# Side-chain replacements in a nanobody against a cupin barrel protein

The surface covered by this nanobody spans several β-strands and nearby loops, with nonpolar side chains lying among charged ones. It belongs to the target, a Cupin 2 conserved barrel domain-containing protein from Methylocella tundrae.

Target sequence: MSRCVRLYSGTDGQSHVEELEWPVGEKRPVRLVHIEESPPGSALDWHVAPCEQYVVTLLGMLEFTTRDGETFILAPGDVLLADDTTGSGHRWRLIDASPWRRMYVEFVRS

Starting nanobody: QVQLQESGGGLVQAGGSLRLSCAASGSVTSSTYMGWYRQAPGKQREFVAISFGNRERYAGSVKGRFTISRDNAKNTVYLQMNSLEPEDTAVYYCNVHKRFKSYWGQGTQVTVSA

Predicted structure:
């Protein structure tokens, strides 16, 4: 089964990860949607999410890591809610030989 | 805490087959990622295959030759390796992602002679 995972900023200033129940039927205002692709072998060192957004993986396998050592894998069909917009952040790397194709769904700021 | 025990490595001629096993301590579920990586001398550890839920992914170099399977009741993941080539020679590592942590076995040597 596909998974839904949330990254968030804790009160300790660290990124944390949790399983997210699928938000079936939830409607949210969206600022923009864009598809991005990173070439095979790509990685990005420590950073925070630029905004609250879904990251929907369409191709590739990604390993994400938080500064305090939590880690998880995203594969095609998995959804990340990236909401760690402050603090220690996360990093990611492609772990298979494909590009990482993903859809970003950026939510409207309250 | 997850401890992993690999077995099934060895020496085999090119074209041959091997079956690797990895038993994990503690309970695993369909949401637990279990997989295999390998490391040849002087090279970085590379992805081979992974099983999660009812899904499987393979490195391009092994697709069609290797098959990953799992028995959640036994907390065990298997790698059936067919049509082995000398380039498959490596230490094979079991890897489990559980509760947002990554665990590694100590590895099992696979040597494929020409």
């Amino acid at each position: 089964m596909s998974r839904c995972v949330r990254l968030y900023s804790g009160t300790d200033g660290q990124s944390h990860v949790e399983e997210l129940e699928w938000p079936v039927g939830e409607k949210r205002p969206v600022r923009l949607v864009h598809i991005e692709e990173s070439p095979p072998g790509s990685a990005l060192d420590w950073h925070v999410a630029p905004c609250e957004q879904y990251v929907v993986t369409l191709l590739g396998m990604l390993e994400f890591t938080t500064r305090d050592g939590e880690t998880f894998i995203l594969a095609p069909g998995d959804v990340l809610l990236a909401d760690d917009t402050t603090g220690s952040g996360h990093r990611w790397r492609l772990i298979d030989a494909s590009p990482w194709r993903r859809m970003y769904v950026e939510f409207v700021r309250s | 805490q997850v401890q992993l025990q690999e077995s099934g490595g060895g020496l085999v001629q090119a074209g041959g087959s091997l079956r690797l096993s990895c038993a994990a301590s503690g309970s695993v579920t369909s949401s637990t990622y279990m997989g295999w990586y390998r490391q040849a001398p002087g090279k970085q550890r590379e992805f081979v295959a992974i099983s999660f839920g009812n899904r499987e992914r393979y490195a391009g170099s092994v697709k069609g030759r290797f098959t990953i399977s799992r028995d959640n009741a036994k907390n065990t993941v298997y790698l059936q390796m067919n049509s082995l080539e000398p380039e498959d020679t490596a230490v094979y590592y079991c890897n489990v992602h559980k509760r947002f942590k990554s665990y590694w076995g100590q590895g099992t040597q696979v040597t494929v002679s020409a």

All structures and effects reported here come from computational prediction, and none is measured. Residues are numbered sequentially along each chain, without an antibody numbering scheme. Each variant is built on the current lead, initially the starting nanobody, and compared with it.

## 1. Y33P/F52Y

Predicted affinity after Y33P/F52Y stands above that of the starting nanobody. In CDR1, Y33 lies against target R3 and I73 and hydrogen-bonds to D78 and the I73 backbone, whereas proline keeps only the I73 contact. In CDR2, F52 meets just target A75, while tyrosine also reaches R3, M61, I73 and D78 and hydrogen-bonds to D78. Binder R55 loses its salt bridge to D78.

Y52 appears to take over much of the role of Y33, although this variant cannot apportion credit between the replacements. Both are carried forward.

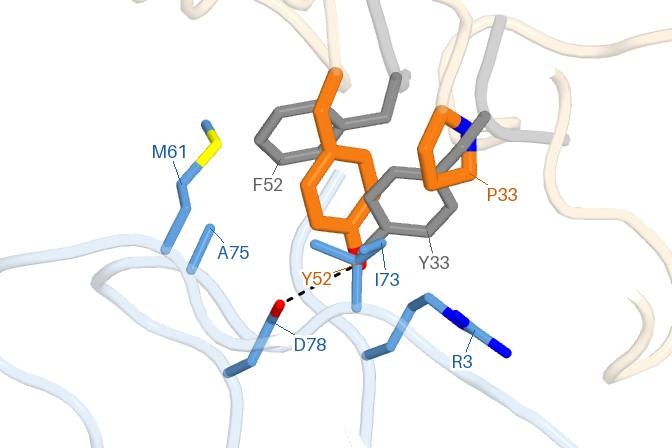
Y33P/F52Y beside target R3, M61, I73, A75 and D78, with old side chains in gray, new ones in orange and target residues in blue. In every panel, a dashed line is a polar contact in that particular model; a bond that most other predictions lack is treated as absent in the text.

## 2. Y52F

The Y52F variant probably binds the target far worse. Removing the hydroxyl that hydrogen-bonds to target D78 leaves a complex that cannot be modelled with confidence. The starting nanobody also has F52, but there Y33 bonds to D78, which suggests that this carboxylate needs a tyrosine partner from one position or the other. The current lead keeps Y52.

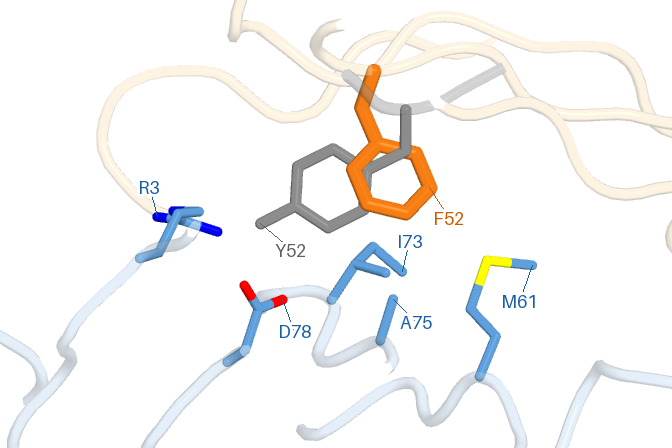
Y52F with target R3, M61, I73, A75 and D78.

## 3. K101R

Following K101R, the complex is predicted to be about equally stable. In CDR3, K101 only grazes target D68 through T71. Arginine rests against G69 and E70 and hydrogen-bonds to the backbones of D68 and G69. These bonds may do little more than replace bonds to water, and K101 is retained.

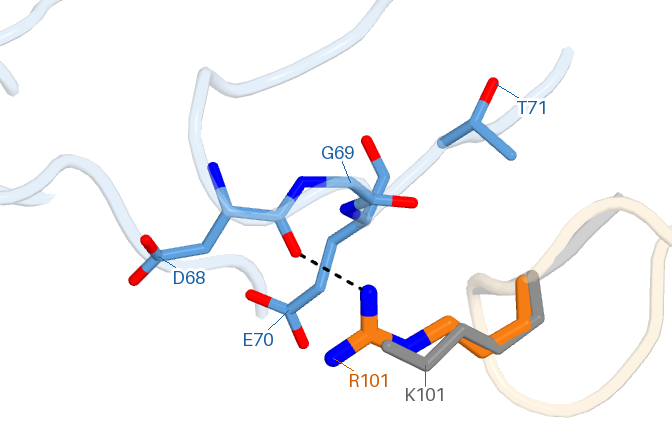
K101R next to target D68, G69, E70 and T71.

## 4. R57Y

Modelled affinity after R57Y exceeds that of the current lead. R57 in CDR2 contacts target M61 and forms a salt bridge with D96. Tyrosine gives up D96 and lies against M61, A75 and P76. A long, charged side chain may be a poor fit beside these nonpolar residues, even with a salt bridge available. The variant becomes the current lead.

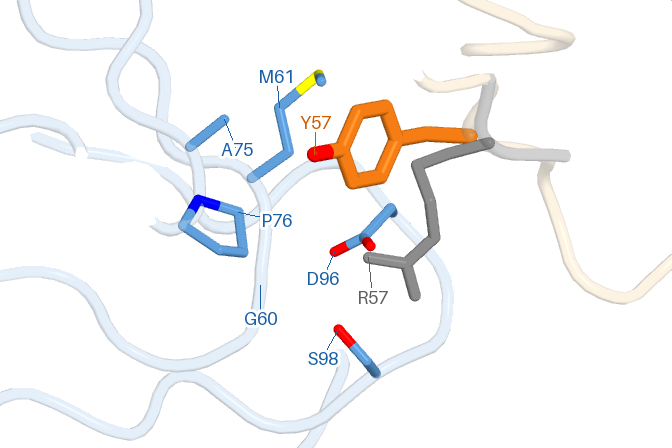
R57Y among target M61, A75, P76 and D96.

## 5. S31N

The S31N variant probably binds about as well as the current lead. S31 in CDR1 hydrogen-bonds to the backbone of target M1, whereas asparagine leans on M1 and R3 without that bond. The target's N-terminal segment seems to accept either small polar residue, and S31 stays.

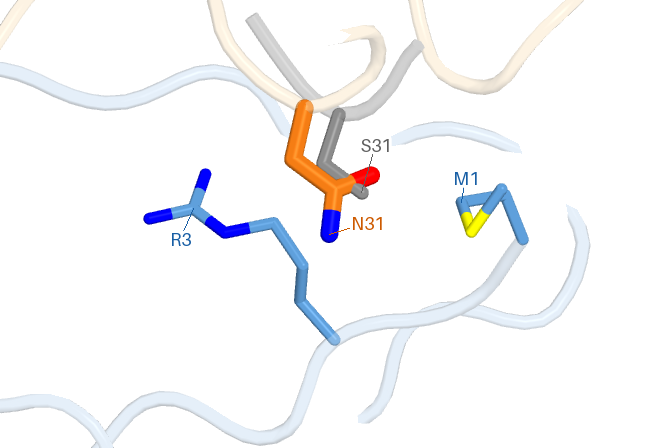
S31N beside target M1 and R3.

## 6. F100Q

Following F100Q, the complex is predicted to be far less stable. F100 in CDR3 nestles among target V5, V17, E18, E19, E70 and F72, and its backbone hydrogen-bonds to that of T71. With glutamine, no reliable arrangement of the complex emerges. A flexible, polar amide is presumably a poor substitute for a ring beside the valines and F72. The replacement is dropped.

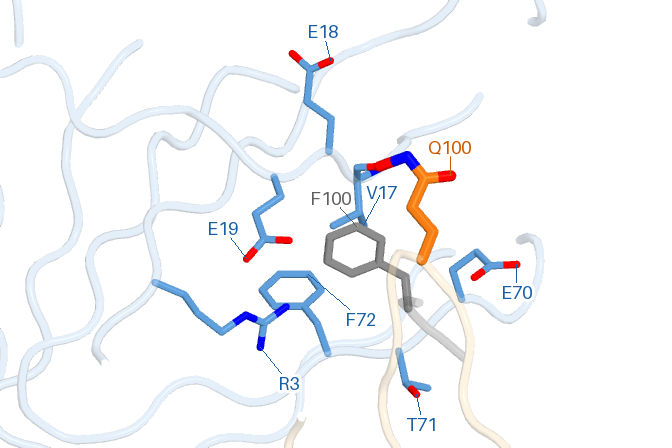
F100Q with target V17, E18, E19, E70, T71 and F72.

## 7. F100L

Predicted affinity after F100L falls far below that of the current lead. Leucine still meets target V5, V17, E18 and E19, but loses E70, F72 and the backbone bond to T71. Binder P33 and Y52 both come away from target I73, and Y52 trades packing against R3 for a hydrogen bond. Binder Y37, in the framework, gains a bond to target E63.

Hydrophobicity alone appears insufficient here, and the ring may help seat the rest of the interface. F100 remains.

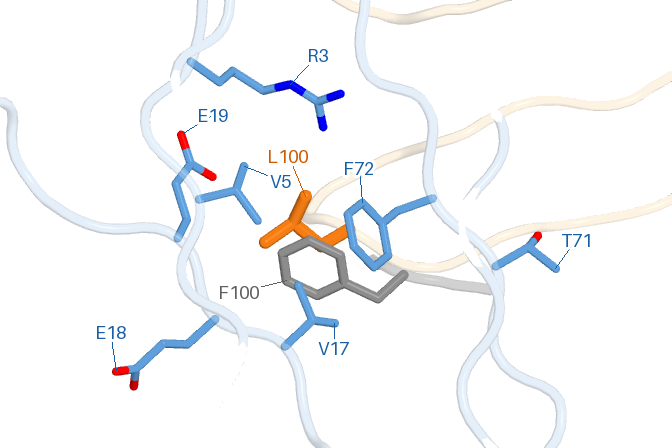
F100L among target V5, V17, E18, E19, T71 and F72.

## 8. Y58H

The Y58H variant probably binds the target worse. Y58 in CDR2 only brushes target D96 and A97, and histidine makes no consistent contact. Binder R55 gains a hydrogen bond to the target P76 backbone, while F100 loses target V5. These small shifts do not clearly explain the decline, though the smaller, more polar ring may support CDR2 less well. Y58 is kept.

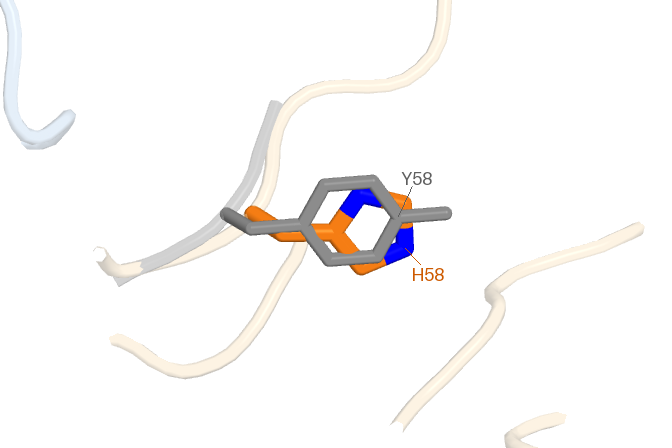
Y58H, with no target residue near enough to be drawn.

## 9. Y58F

Following Y58F, the modelled complex is about as stable as before. Phenylalanine skims target D96 and A97 just as tyrosine does. Taken with the histidine result, this suggests that the six-membered ring is useful and its hydroxyl dispensable. The current lead is unchanged.

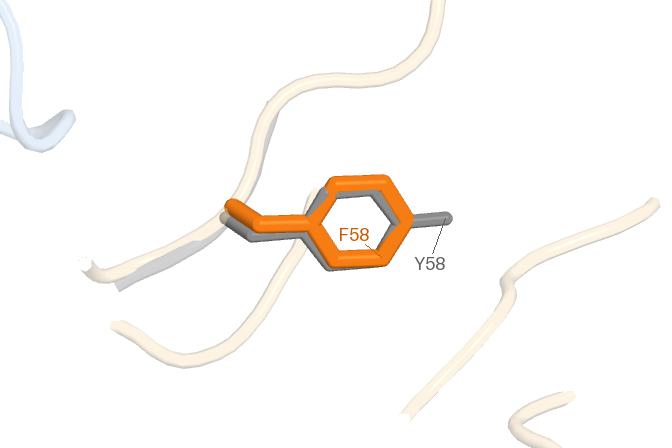
Y58F, shown without target residues because none lies close enough.

## 10. Y52L/R55Y

Computed affinity after Y52L/R55Y stands far below that of the current lead. Leucine loses target R3 and the hydrogen bond to D78, keeping only faint contact with I73 and A75. In the same loop, R55 grazes target P76, whereas tyrosine finds no lasting partner. Binder H97, in CDR3, also loses a hydrogen bond to target E63.

The decline is consistent with the Y52F result, but R55Y may contribute as well. Neither replacement is kept.

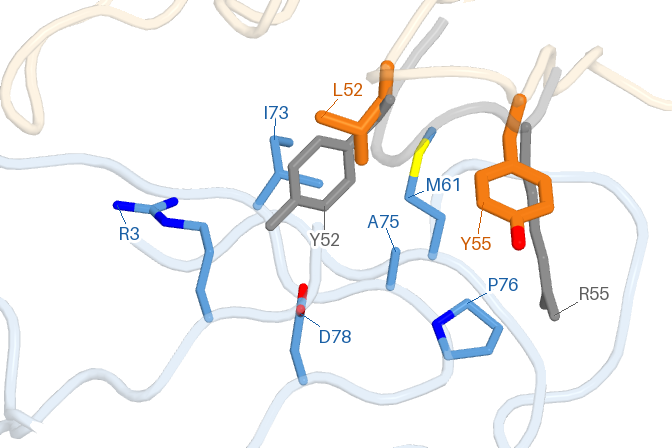
Y52L/R55Y with target R3, I73, A75, P76 and D78.

## 11. Y52I/N54R

The Y52I/N54R variant probably binds far worse. Isoleucine retains only a marginal contact with target I73 and cannot hydrogen-bond to D78. Nearby in CDR2, arginine does not sustain the light touch of N54 on target M1, and binder H97 loses contact with target E63. The replacements are not separated, but losing the Y52 hydroxyl is again a plausible cause. Both are discarded.

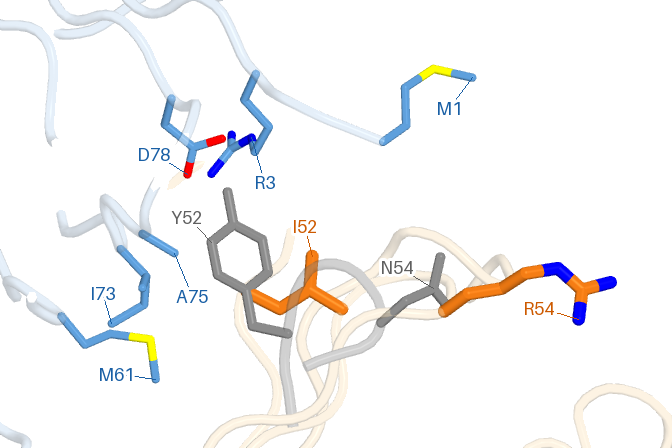
Y52I/N54R with target M1, R3, I73, A75 and D78.

## 12. F100I

Following F100I, the predicted complex is far less stable. Isoleucine reaches only target V17 and E18, and the backbone bond to T71 disappears. Binder P33 loses target I73, H97 loses its bond to E63, and Y52 exchanges packing against R3 for a hydrogen bond. New contacts from binder S31 to target M1 and from Y37 to E63 do not compensate.

A short, β-branched side chain seems unable to fill the space that the ring occupies. F100 is retained.

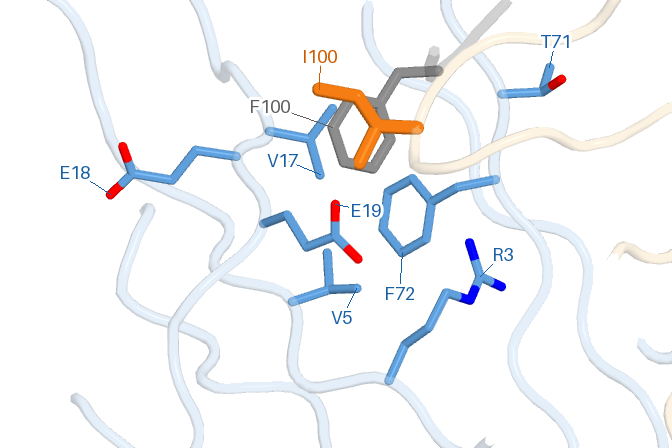
F100I among target V5, V17, E18, E19, T71 and F72.

## 13. G53I

Predicted affinity after G53I is roughly level with that of the current lead. G53 in CDR2 hardly meets target M1. Isoleucine rests on M1 and S2, while neighbouring Y52 loses its packing against target R3. The changes may offset each other, or contact with a chain terminus may be worth little. G53 stays.

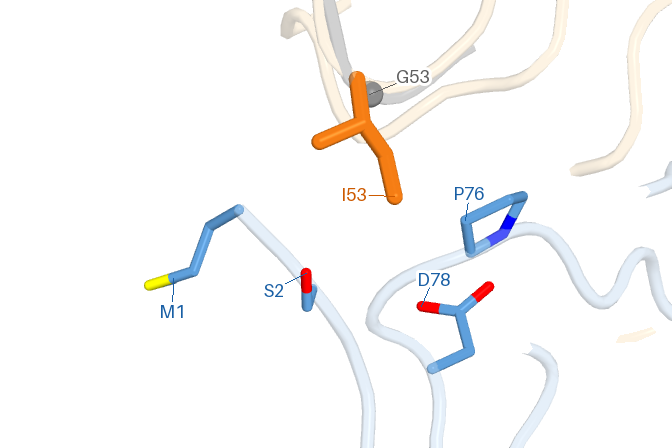
G53I near target M1, S2, P76 and D78.

## 14. Y57G

The Y57G variant probably binds the target far better. Glycine gives up the ring's contacts with target M61, A75 and P76, and only skims M61 and D96. Binder R55 now settles against A75 and P76 and hydrogen-bonds to the P76 backbone, while H97 loses its hold on target E63.

Removing the side chain may make room for R55, or glycine may allow a backbone conformation that suits CDR2. On either reading, tyrosine improves on arginine without being ideal. This variant becomes the current lead.

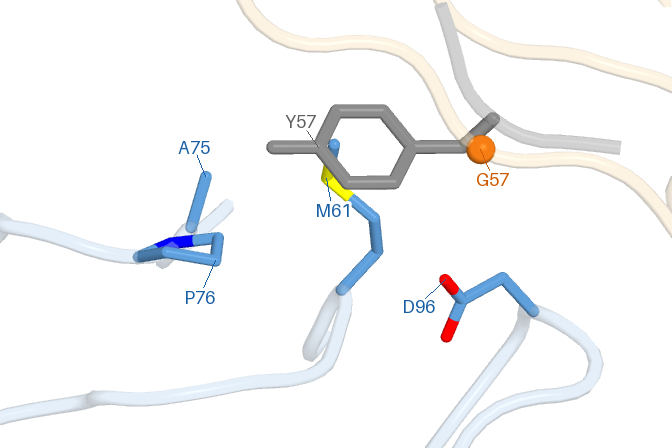
Y57G beside target M61, A75, P76 and D96.

## 15. F100L with G57 present

Following F100L in this background, the complex is predicted to be far less stable. Leucine preserves the backbone bond to target T71, but of the residues surrounding the ring it contacts only V17. Binder Y37 again gains a bond to target E63. Since the T71 bond survives, the loss points to side-chain packing as the main requirement. F100 stays in place.

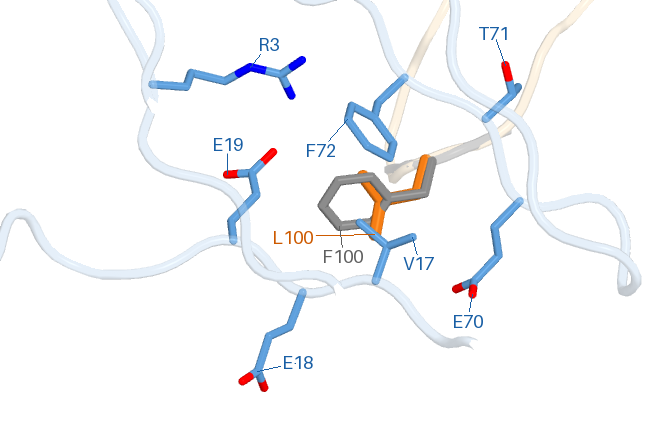
F100L with target V17, E18, E19, E70, T71 and F72.

## 16. I50Y

Modelled affinity after I50Y stands below that of the current lead. I50 in CDR2 sits against the nonpolar side chains of target M61 and I73. Tyrosine keeps both and adds I95, but binder F100 loses target V5. The larger residue may slightly displace the nanobody, or bring a hydroxyl into a patch that offers it no partner. I50 is kept.

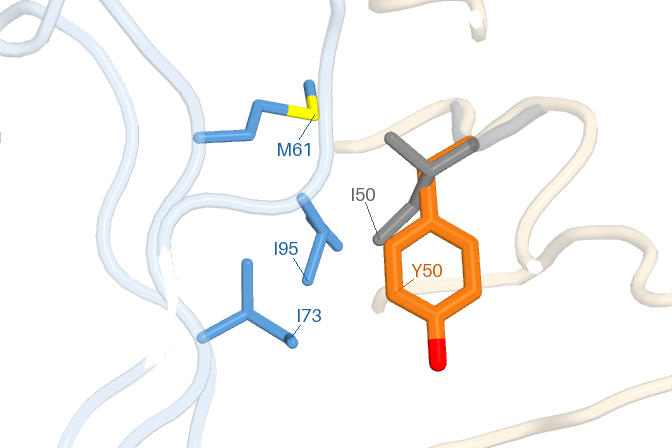
I50Y against target M61, I73 and I95.

## 17. G57F

The G57F variant probably binds far worse. Where glycine only skims target M61 and D96, phenylalanine lies against M61, A75 and P76, as tyrosine does. The contacts alone do not explain the loss. Glycine outperforms both rings, which suggests that open space or backbone freedom matters more here than added contact. G57 remains.

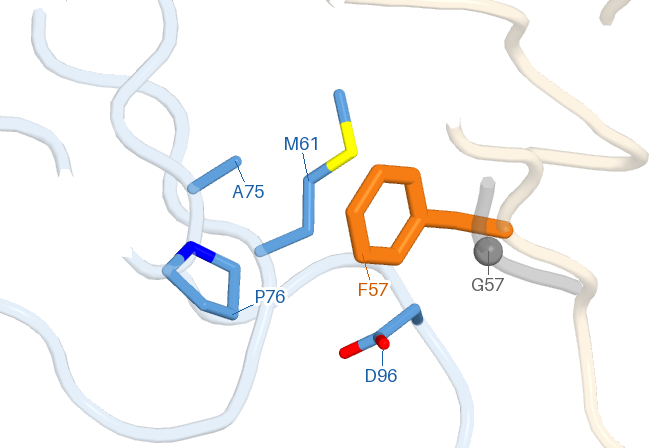
G57F beside target M61, A75, P76 and D96.

## 18. F100Y

Following F100Y, the complex is predicted to be less stable. Tyrosine preserves the contacts of phenylalanine, including the backbone bond to target T71, and adds hydrogen bonds to the side chain and backbone of E19. Binder Y37 also bonds to target E63. The contacts give no evident reason for the decline, though stripping water from the hydroxyl and E19 may cost more than the bonds return. The loss is milder than with the non-aromatic replacements, and F100 is retained.

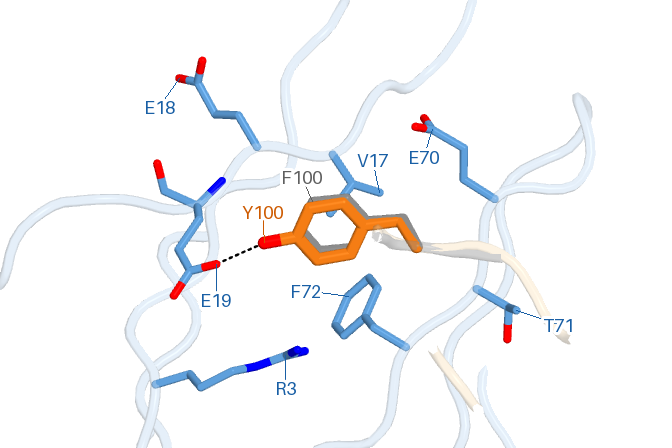
F100Y among target V17, E18, E19, E70, T71 and F72.

## Final design and requirements of the target

The best design overall is variant 14, which carries Y33P/F52Y/R57G relative to the start. It is predicted to bind far better than the starting nanobody, and its interface is modelled with confidence.

Final nanobody: QVQLQESGGGLVQAGGSLRLSCAASGSVTSSTPMGWYRQAPGKQREFVAISYGNREGYAGSVKGRFTISRDNAKNTVYLQMNSLEPEDTAVYYCNVHKRFKSYWGQGTQVTVSA

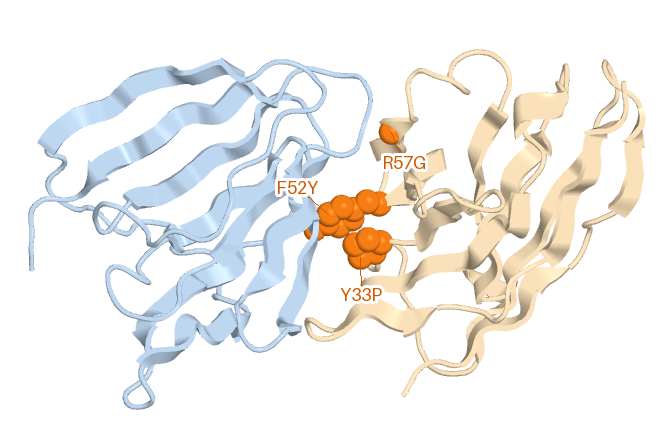
The final complex, with the target in pale blue, the binder in pale orange and side chains that differ from the start as orange spheres.

The predictions favor two aromatic anchors in the binder. Position 100 needs phenylalanine, with its ring among target V5, V17, E18, E19, E70 and F72 and its backbone paired with T71. Position 52 needs tyrosine when P33 is present, lying against target I73 and A75 and hydrogen-bonding to R3 and D78.

Around these anchors, the predictions favor isoleucine over tyrosine at 50, against target M61 and I73, and tyrosine or phenylalanine at 58, whose backbone bonds to target A97 in the final model. Glycine is preferred at 57, and with it binder R55 contacts target A75 and P76 and forms a salt bridge with D78. Binder P33 and H97 also cover target I73, and F47 covers I95 and D96, although their individual contributions are untested. Positions 31, 53 and 101 tolerate the replacements tried.

The predictions argue against aliphatic or polar substitutes for F100, loss of the Y52 hydroxyl, large side chains at 57 and histidine at 58. Extra contacts or hydrogen bonds do not by themselves raise predicted affinity on this surface.